The target was NADH dehydrogenase [ubiquinone] 1 alpha subcomplex assembly factor 3 from Ceratocystidaceae, possibly a single domain of it. Its site spanned strand, helix and loop residues, and the binder was a helical miniprotein of 63 residues. All structures and binding outcomes here were computed, and none was measured experimentally.

Target sequence: MGSLDVLGNLPVPGSSVTTCTPRGFKLHNGKMTDNGDAIMMFSDHVVRWRPWEHKKMGGHMRILNDKGQLDLPEEVFGVFDVMWPRPDMIIFGSGPSIAPMSPAMRDVFVRLGIRVDVLDTRNAAAQYNLLATERGVEAIAAALFPMGWKDGVGAENA

Starting binder: MSELEKLLKKAKKARKTFQKIFKEHRDQFGNDILEIILSLTEIIYDLKDEIKEEEEEEEEEEN

This is the structural model for those sequences.
Amino acid sequence: MGSLDVLGNLPVPGSSVTTCTPRGFKLHNGKMTDNGDAIMMFSDHVVRWRPWEHKKMGGHMRILNDKGQLDLPEEVFGVFDVMWPRPDMIIFGSGPSIAPMSPAMRDVFVRLGIRVDVLDTRNAAAQYNLLATERGVEAIAAALFPMGWKDGVGAENA
Amino acid sequence: MSELEKLLKKAKKARKTFQKIFKEHRDQFGNDILEIILSLTEIIYDLKDEIKEEEEEEEEEEN
């Protein structure tokens, strides 16, 4: 009976998120962060991502604008300018609470031809795991802030 | 300038060089150059963390 669930037998990508912690992530490939860094995933790479260190961020830890919208400068997404092929979709995890994306940030991904969704980080990680497994790691990217993210502060230990 | 800060400067310069090569020659070198850039980024972050840790230890000792 139903022992041939081929979708249930698809290999889990190494970049799949197994655990979201307040200051980081644990991945299926054994990589772990716990220092407050965000992560970015594309083509099965998982890299630490520190947009707050970019000059255009102005030396602050805010990822939300005054309207509460996720609003990062295009310069922190430079890998997607140069990689080929580009993913079909990027999933953002905005920390413990979902935020809408600003029109300016959305326009960046429209120009790149990349669909974009924003979820809270736990749900973004789950969605990444599902879609990257089903559609492939070349098609789905993600950028996740830790679950302990406090805008203006970062993901400090509680 | 400390030895770690000198290494950080060299790593940043190397990454910038590979970023330029990648942009100009992406069709020929593709993802191999991208992987070098990603590895240099990880090294840069490790060096920044080490420098920050040393600065914090020195501040605690000076109190």
């Amino acid at each position: 009976m139903g022992s041939l669930d081929v979708l249930g037998n698809l290999p889990v990508p190494g970049s799949s998120v197994t655990t979201c912690t307040p200051r980081g992530f644990k991945l299926h490939n054994g990589k772990m962060t716990d220092n407050g860094d965000a992560i970015m995933m594309f083509s099965d790479h998982v890299v630490r991502w520190r947009p707050w260190e970019h000059k255009k961020m102005g030396g602050h830890m805010r990822i939300l604008n005054d309207k509460g919208q996720l609003d990062l400068p295009e310069e922190v997404f430079g890998v997607f300018d140069v990689m080929w092929p580009r993913p079909d979709m990027i999933i953002f995890g905005s920390g413990p609470s979902i935020a809408p994306m600003s029109p300016a940030m959305r326009d960046v991904f429209v120009r790149l031809g990349i669909r974009v969704d924003v979820l809270d980080t736990r749900n973004a990680a789950a969605q990444y795991n599902l879609l990257a497994t089903e559609r492939g790691v070349e098609a789905i990217a993600a950028a996740l802030f830790p679950m302990g993210w406090k805008d203006g502060v970062g993901a400090e230990n509680a | 300038m400390s030895e770690l800060e000198k290494l950080l400067k060299k790593a940043k310069k190397a990454r910038k060089t590979f970023q330029k090569i990648f942009k100009e020659h992406r069709d020929q070198f593709g993802n191999d150059i991208l992987e070098i850039i990603l590895s240099l980024t990880e090294i840069i972050y490790d060096l920044k963390d080490e420098i920050k840790e040393e600065e914090e230890e020195e501040e605690e000792e000076e109190n």

In the starting model, the binder's first helix set Phe22 and Arg26 against target Val82 and Trp84. The second helix placed Leu38 on target Phe42, His45 and Val47, and its Glu42, Asp46 and Asp49 formed salt bridges with target Arg48. Each candidate was compared with the parent, meaning the best design so far.

## Candidate 1: position 35

The change was arginine in place of binder Glu35, and the predicted verdict was neutral for binding. Both side chains only grazed target His45 from the second helix, which suggested that charge mattered little here. The parent was retained.

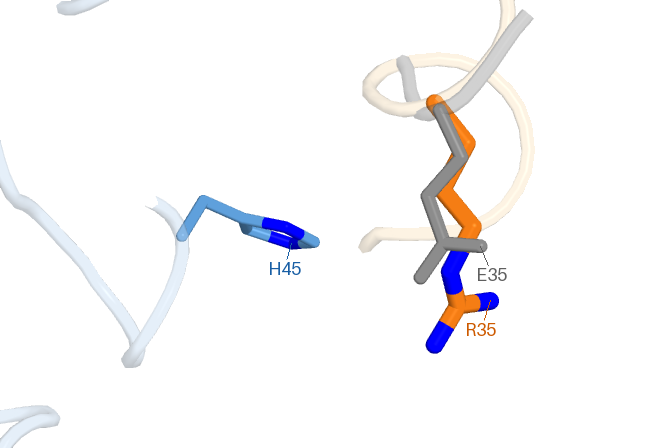
Arginine in place of Glu35 beside target His45, with the old side chain gray, the new one orange and target residues blue, as in all close-ups. Each close-up shows one of several predicted models, with close polar atoms joined by dashes; the text follows the consensus of the predictions, so the two can differ.

## Candidate 2: positions 22 and 42

With tyrosine in place of binder Phe22 and leucine in place of Glu42, one would expect weaker binding than the parent's. No reliable binding arrangement emerged. Phe22 had rested on target Val82, while Glu42 had held target Arg48 through a salt bridge and backbone hydrogen bonds. Leucine cannot form that bridge, and tyrosine adds a polar hydroxyl to a hydrophobic contact. Either could have been responsible, and both were discarded.

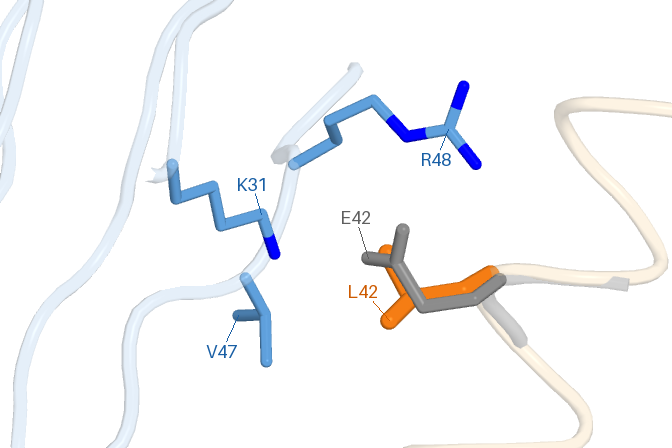
Leucine in place of Glu42, laid onto the parent's pose, with target Lys31, Val47 and Arg48.

## Candidate 3: position 34

Phenylalanine in place of binder Leu34 seemed to do nothing for predicted binding. The leucine had only brushed target Val79 and Met83, whereas the larger ring lay against target Phe42, Val79 and Trp84. The pocket apparently accepted an aromatic group without rewarding it, and leucine stayed.

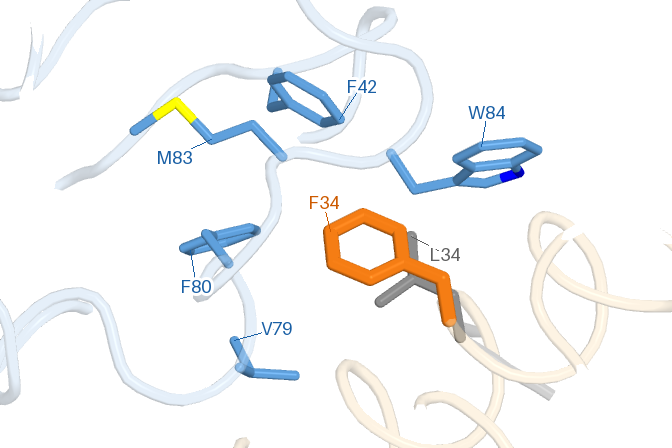
Phenylalanine in place of Leu34, with target Phe42, Val79, Phe80, Met83 and Trp84.

## Candidate 4: positions 34 and 38

Phenylalanine in place of binder Leu34, together with tyrosine in place of Leu38, was computed to be neutral for binding. Tyr38 kept the leucine's contact with target Val47 but lost target Phe42 and His45. Phe34 now touched both, along with target Val79 and Met83, so the pair may simply have redistributed coverage of the same surface. Neither change was kept.

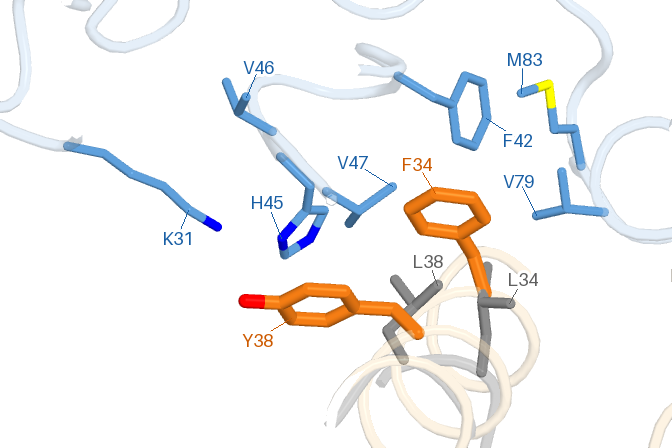
Tyrosine in place of Leu38 and phenylalanine in place of Leu34, with target residues including Phe42, His45, Val47 and Val79.

## Candidate 5: position 38

One would expect the variant with lysine in place of binder Leu38 to bind about as tightly as the parent. Lysine still lay against target His45 and Val47, but it lost target Phe42 and brought its positive charge near target Lys31. New contacts from the first helix to target Asp81, Val82 and Trp84 may have offset this. The parent stood.

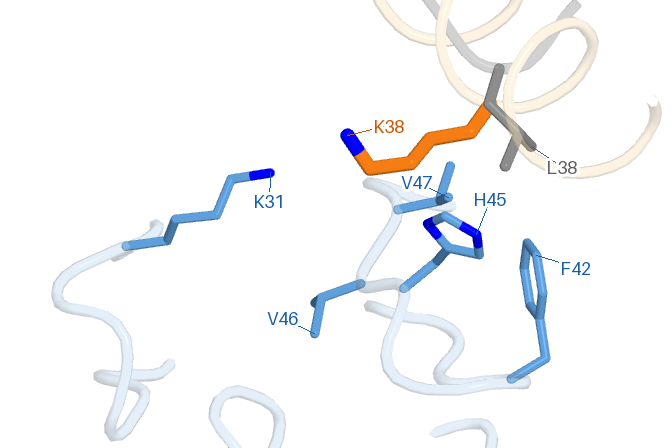
Lysine in place of Leu38, with target Lys31, Phe42, His45, Val46 and Val47.

## Candidate 6: position 19

Methionine in place of binder Gln19 seemed to help predicted binding. The glutamine, on the first helix, had made no lasting contact, while methionine settled against target Gly78 and Val82. Glycine leaves room on a helix surface, which a flexible nonpolar side chain plausibly filled.

Binder Lys23, Arg26 and Asp27 also gained contacts with target Asp81, Val82 and Trp84, respectively. Binder Phe22 lost its contact with target Val82, and binder Glu42 its hydrogen bond to the target Arg48 backbone. This candidate became the parent.

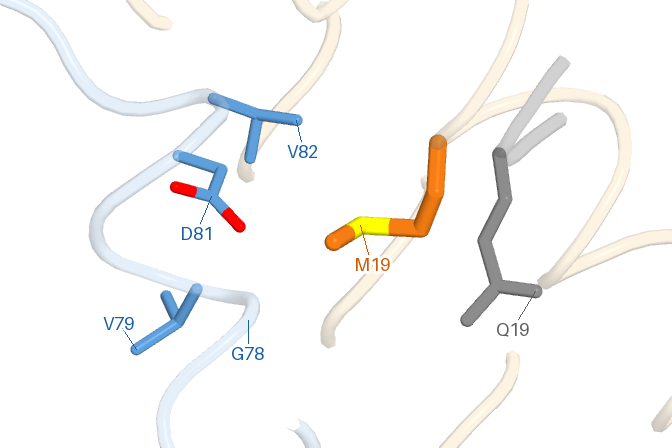
Methionine in place of Gln19, with target Gly78, Val79, Asp81 and Val82.

## Candidate 7: position 2

For threonine in place of binder Ser2, the computed verdict was neutral. Neither residue made steady contact with the target from this loop at the start of the chain, and the change was dropped.

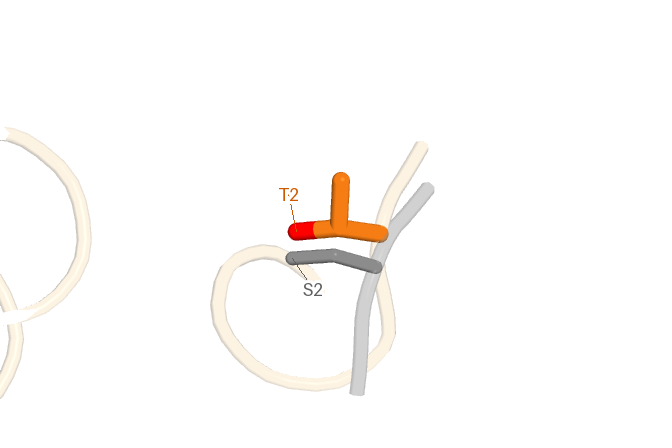
Threonine in place of Ser2, with no target residue near enough to be drawn.

## Candidate 8: positions 26 and 42

Given tyrosine in place of binder Arg26 and aspartate in place of Glu42, one would expect a looser complex than the parent formed. Tyrosine kept contact with target Met83 and Trp84 but lacked the arginine's contacts with target Val82 and Arg86. Aspartate still bridged to target Arg48 and also paired with target Lys31.

The binder shifted, however, and its Met19 left target Gly78 and Val82. That displacement may have been the cost, though it could not be assigned to either change. Both were set aside.

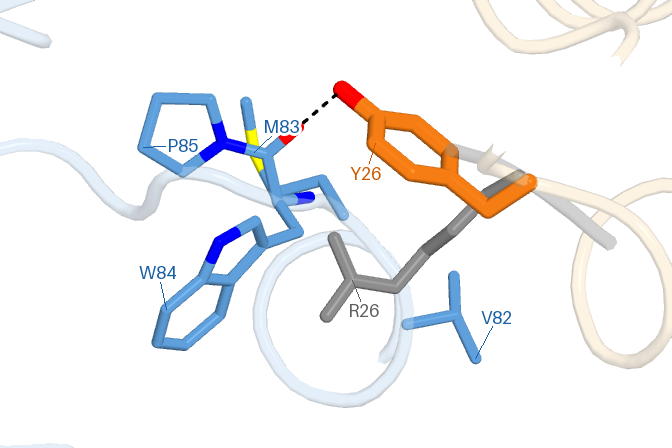
Tyrosine in place of Arg26, with the parent laid onto the new pose, beside target Val82, Met83, Trp84 and Pro85.

## Candidate 9: position 38

Valine in place of binder Leu38 appeared to strengthen predicted binding. It touched the same target residues as leucine: Phe42, His45 and Val47. Elsewhere, binder Phe22 regained target Val82 and binder Asn31 came against target Met83 and Trp84, while binder Tyr45 lost target Trp49. The shorter side chain may have let the helices sit closer while preserving hydrophobic coverage that tyrosine and lysine had partly lost. Val38 was carried forward with Met19.

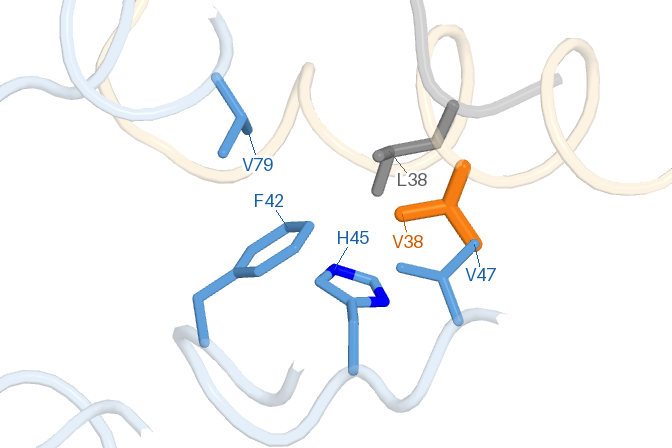
Valine in place of Leu38, with target Phe42, His45, Val47 and Val79.

## Candidate 10: positions 22 and 46

Histidine in place of binder Phe22, combined with glutamate in place of Asp46, was predicted to be strongly destabilizing for binding. The binder could no longer be placed with confidence. Histidine offered a more polar ring to target Val82, and glutamate lengthened the acid that had paired with target Arg48. The result echoed the earlier loss of Phe22, but neither candidate isolated that position. The parent was unchanged.

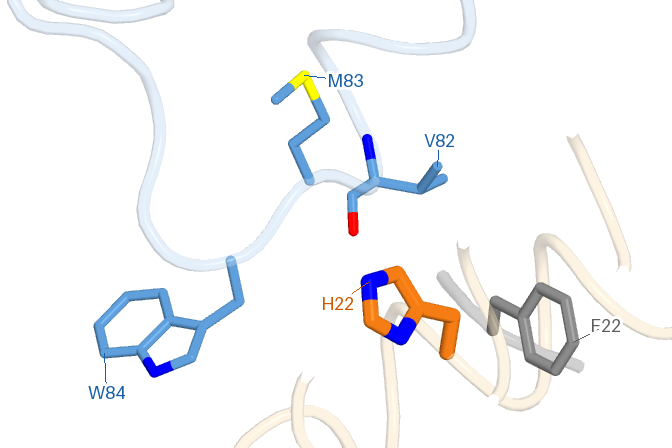
Histidine in place of Phe22, with target Val82, Met83 and Trp84.

## Candidate 11: position 46

One would expect glycine in place of binder Asp46 to weaken binding relative to the parent. The salt bridge to target Arg48 gave way to a marginal contact. That loss was a likely cause, although glycine also tends to destabilize helices. Aspartate was kept.

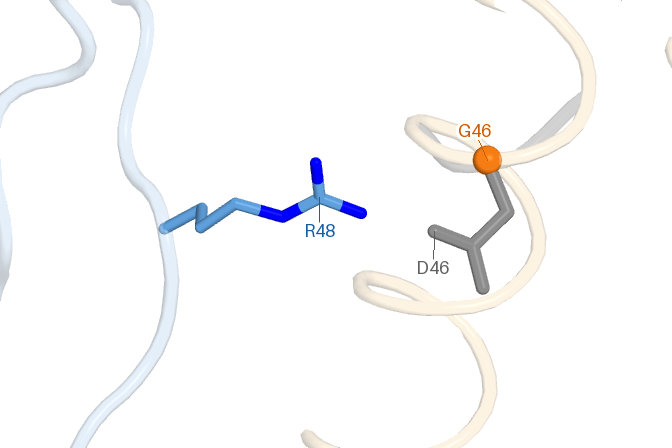
Glycine in place of Asp46, with target Arg48.

## Candidate 12: positions 19 and 35

Isoleucine in place of binder Met19 and asparagine in place of Glu35 together seemed to hurt predicted binding. Isoleucine still met target Gly78 and Val82, and asparagine hydrogen-bonded to target His45, against which the parent's glutamate had rested. Yet binder Phe22 lost target Val82, and binder Asn31 lost target Met83 and its bond to the target Trp84 backbone. The stiffer, branched isoleucine may have altered how the helices sat, but its effect was not separated. Neither change was adopted.

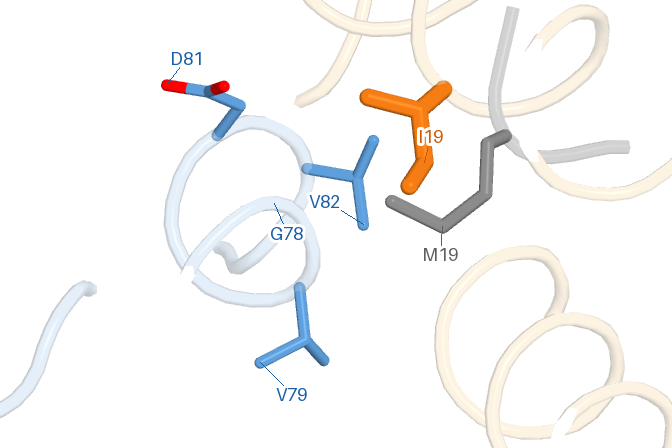
Isoleucine in place of Met19, with target Gly78, Val79, Asp81 and Val82.

## Candidate 13: positions 19 and 27

The changes were lysine in place of binder Met19 and glutamate in place of Asp27, and the modelled effect was severely destabilizing for binding. Lysine only skimmed target Gly78 and Val82, while glutamate preserved the contact with target Trp84. Binder Phe22 and Asn31 lost the same contacts as in the preceding candidate. A charge on this nonpolar patch was a plausible cause, though the glutamate may have contributed. Both were rejected.

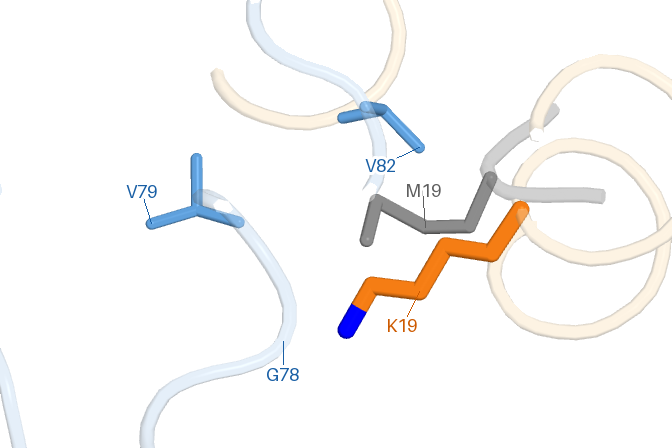
Lysine in place of Met19, with target Gly78, Val79 and Val82.

## Candidate 14: position 31

With methionine in place of binder Asn31, one would expect a weaker hold than the parent's. From the second helix, asparagine had nestled against target Met83 and Trp84 and hydrogen-bonded to target Glu138 and the backbone of target Trp84 and Pro85. Methionine made only glancing contact with target Ser43. The loop's exposed backbone apparently suited a small amide better than a long nonpolar chain, and asparagine remained.

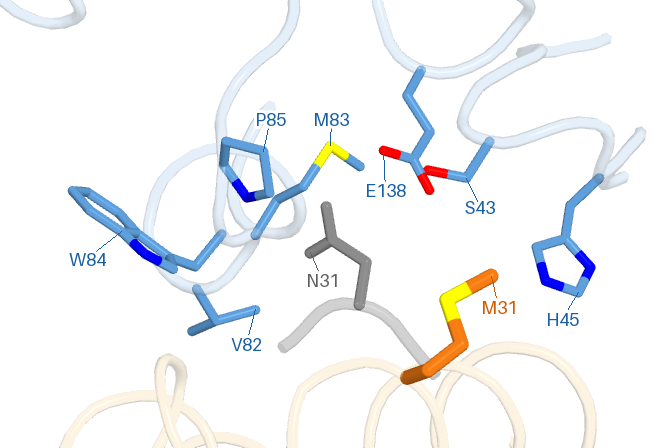
Methionine in place of Asn31, with target residues including Ser43, Met83, Trp84, Pro85 and Glu138.

## Candidate 15: position 26

Methionine in place of binder Arg26 appeared to impair predicted binding. It kept the contacts with target Val82 and Trp84, added target Asp81 and Met83, and removed a positive charge near target Arg86. These local gains did not explain the result. Binder Asn31, however, lost its hold on target Met83 and Trp84, which may have outweighed them. Arginine stayed.

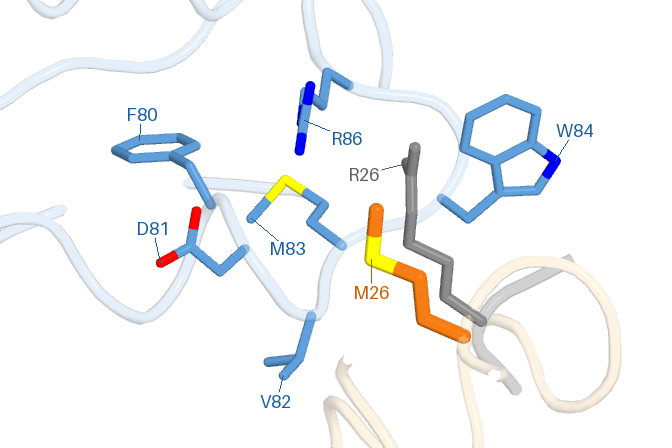
Methionine in place of Arg26, with target Phe80, Asp81, Val82, Met83, Trp84 and Arg86.

## Candidate 16: positions 26 and 45

Phenylalanine in place of binder Arg26, with leucine in place of Tyr45, was computed to destabilize binding. Phenylalanine retained target Trp84 but not Val82. Leucine still lay along target Arg48 and Arg50 but lacked the tyrosine's hydrogen bond to the Arg50 backbone. Binder Asn31 again lost contacts, this time with target Trp84, Pro85 and Glu138. Either change could have been at fault, and the parent was retained.

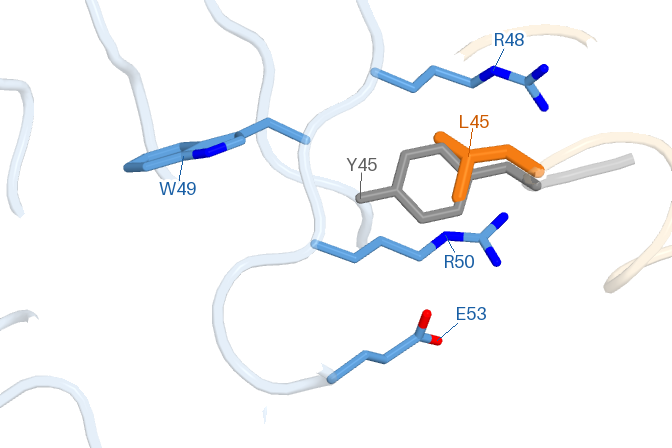
Leucine in place of Tyr45, with target Arg48, Trp49, Arg50 and Glu53.

## Candidate 17: positions 11 and 27

One would expect the variant with valine in place of binder Ala11 and lysine in place of Asp27 to bind more tightly than the parent. Both positions lay on the first helix. Position 11 had no steady target contact before or after, and lysine rested on target Trp84 as aspartate had. Binder Tyr45 regained target Trp49. Lysine's long hydrocarbon stem and positive charge can suit a tryptophan ring, but the contacts did not clearly explain the gain or show which change produced it. Both were kept.

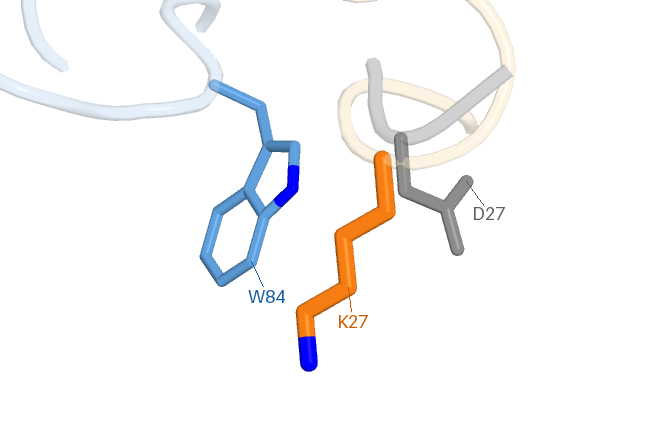
Lysine in place of Asp27, with target Trp84.

## The resulting design and its site

This last candidate was the best overall, carrying Val11, Met19, Lys27 and Val38. Its predicted binding was far better than that of the starting design, and its interface was modelled with confidence.

Final binder: MSELEKLLKKVKKARKTFMKIFKEHRKQFGNDILEIIVSLTEIIYDLKDEIKEEEEEEEEEEN

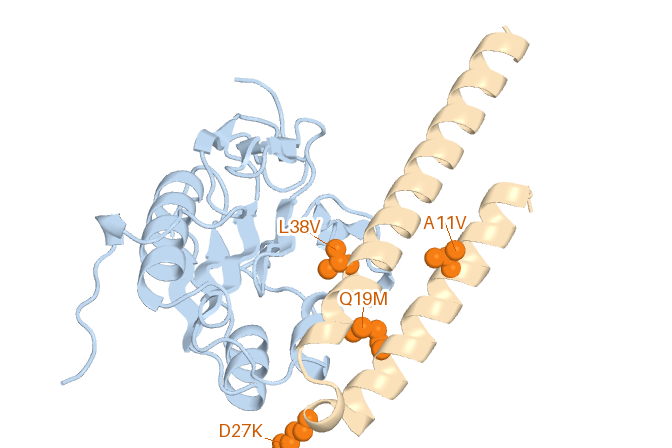
The final complex, with the target pale blue, the binder pale orange and side chains that differ from the start as orange spheres.

On the binder's first helix, the predictions favored a flexible nonpolar methionine at position 19 over target Gly78 and Val82. They also favored keeping Phe22 beside target Val82, although it was only ever replaced alongside another change. Binder Arg26 and Lys27 lay against target Trp84, and every candidate that replaced the arginine fared worse despite its nearness to target Arg86.

On the second helix, the predictions favored a small hydrogen-bonding amide at position 31 for the target's Trp84 and Pro85 backbone, and a compact hydrophobic residue at position 38 for target Phe42, His45 and Val47. Binder Glu42, Asp46 and Asp49 supplied the acids around target Arg48, with Asp46 the only one tested alone. Binder Tyr45 lay along target Arg48 to Arg50, and binder Lys48 paired with target Glu53.

The predictions argued against stripping acids from around target Arg48 or disturbing the binder's Asn31 contacts and, less directly, against charge at position 19 or a more polar ring at position 22. Extra bulk at positions 34 and 38 brought no predicted benefit.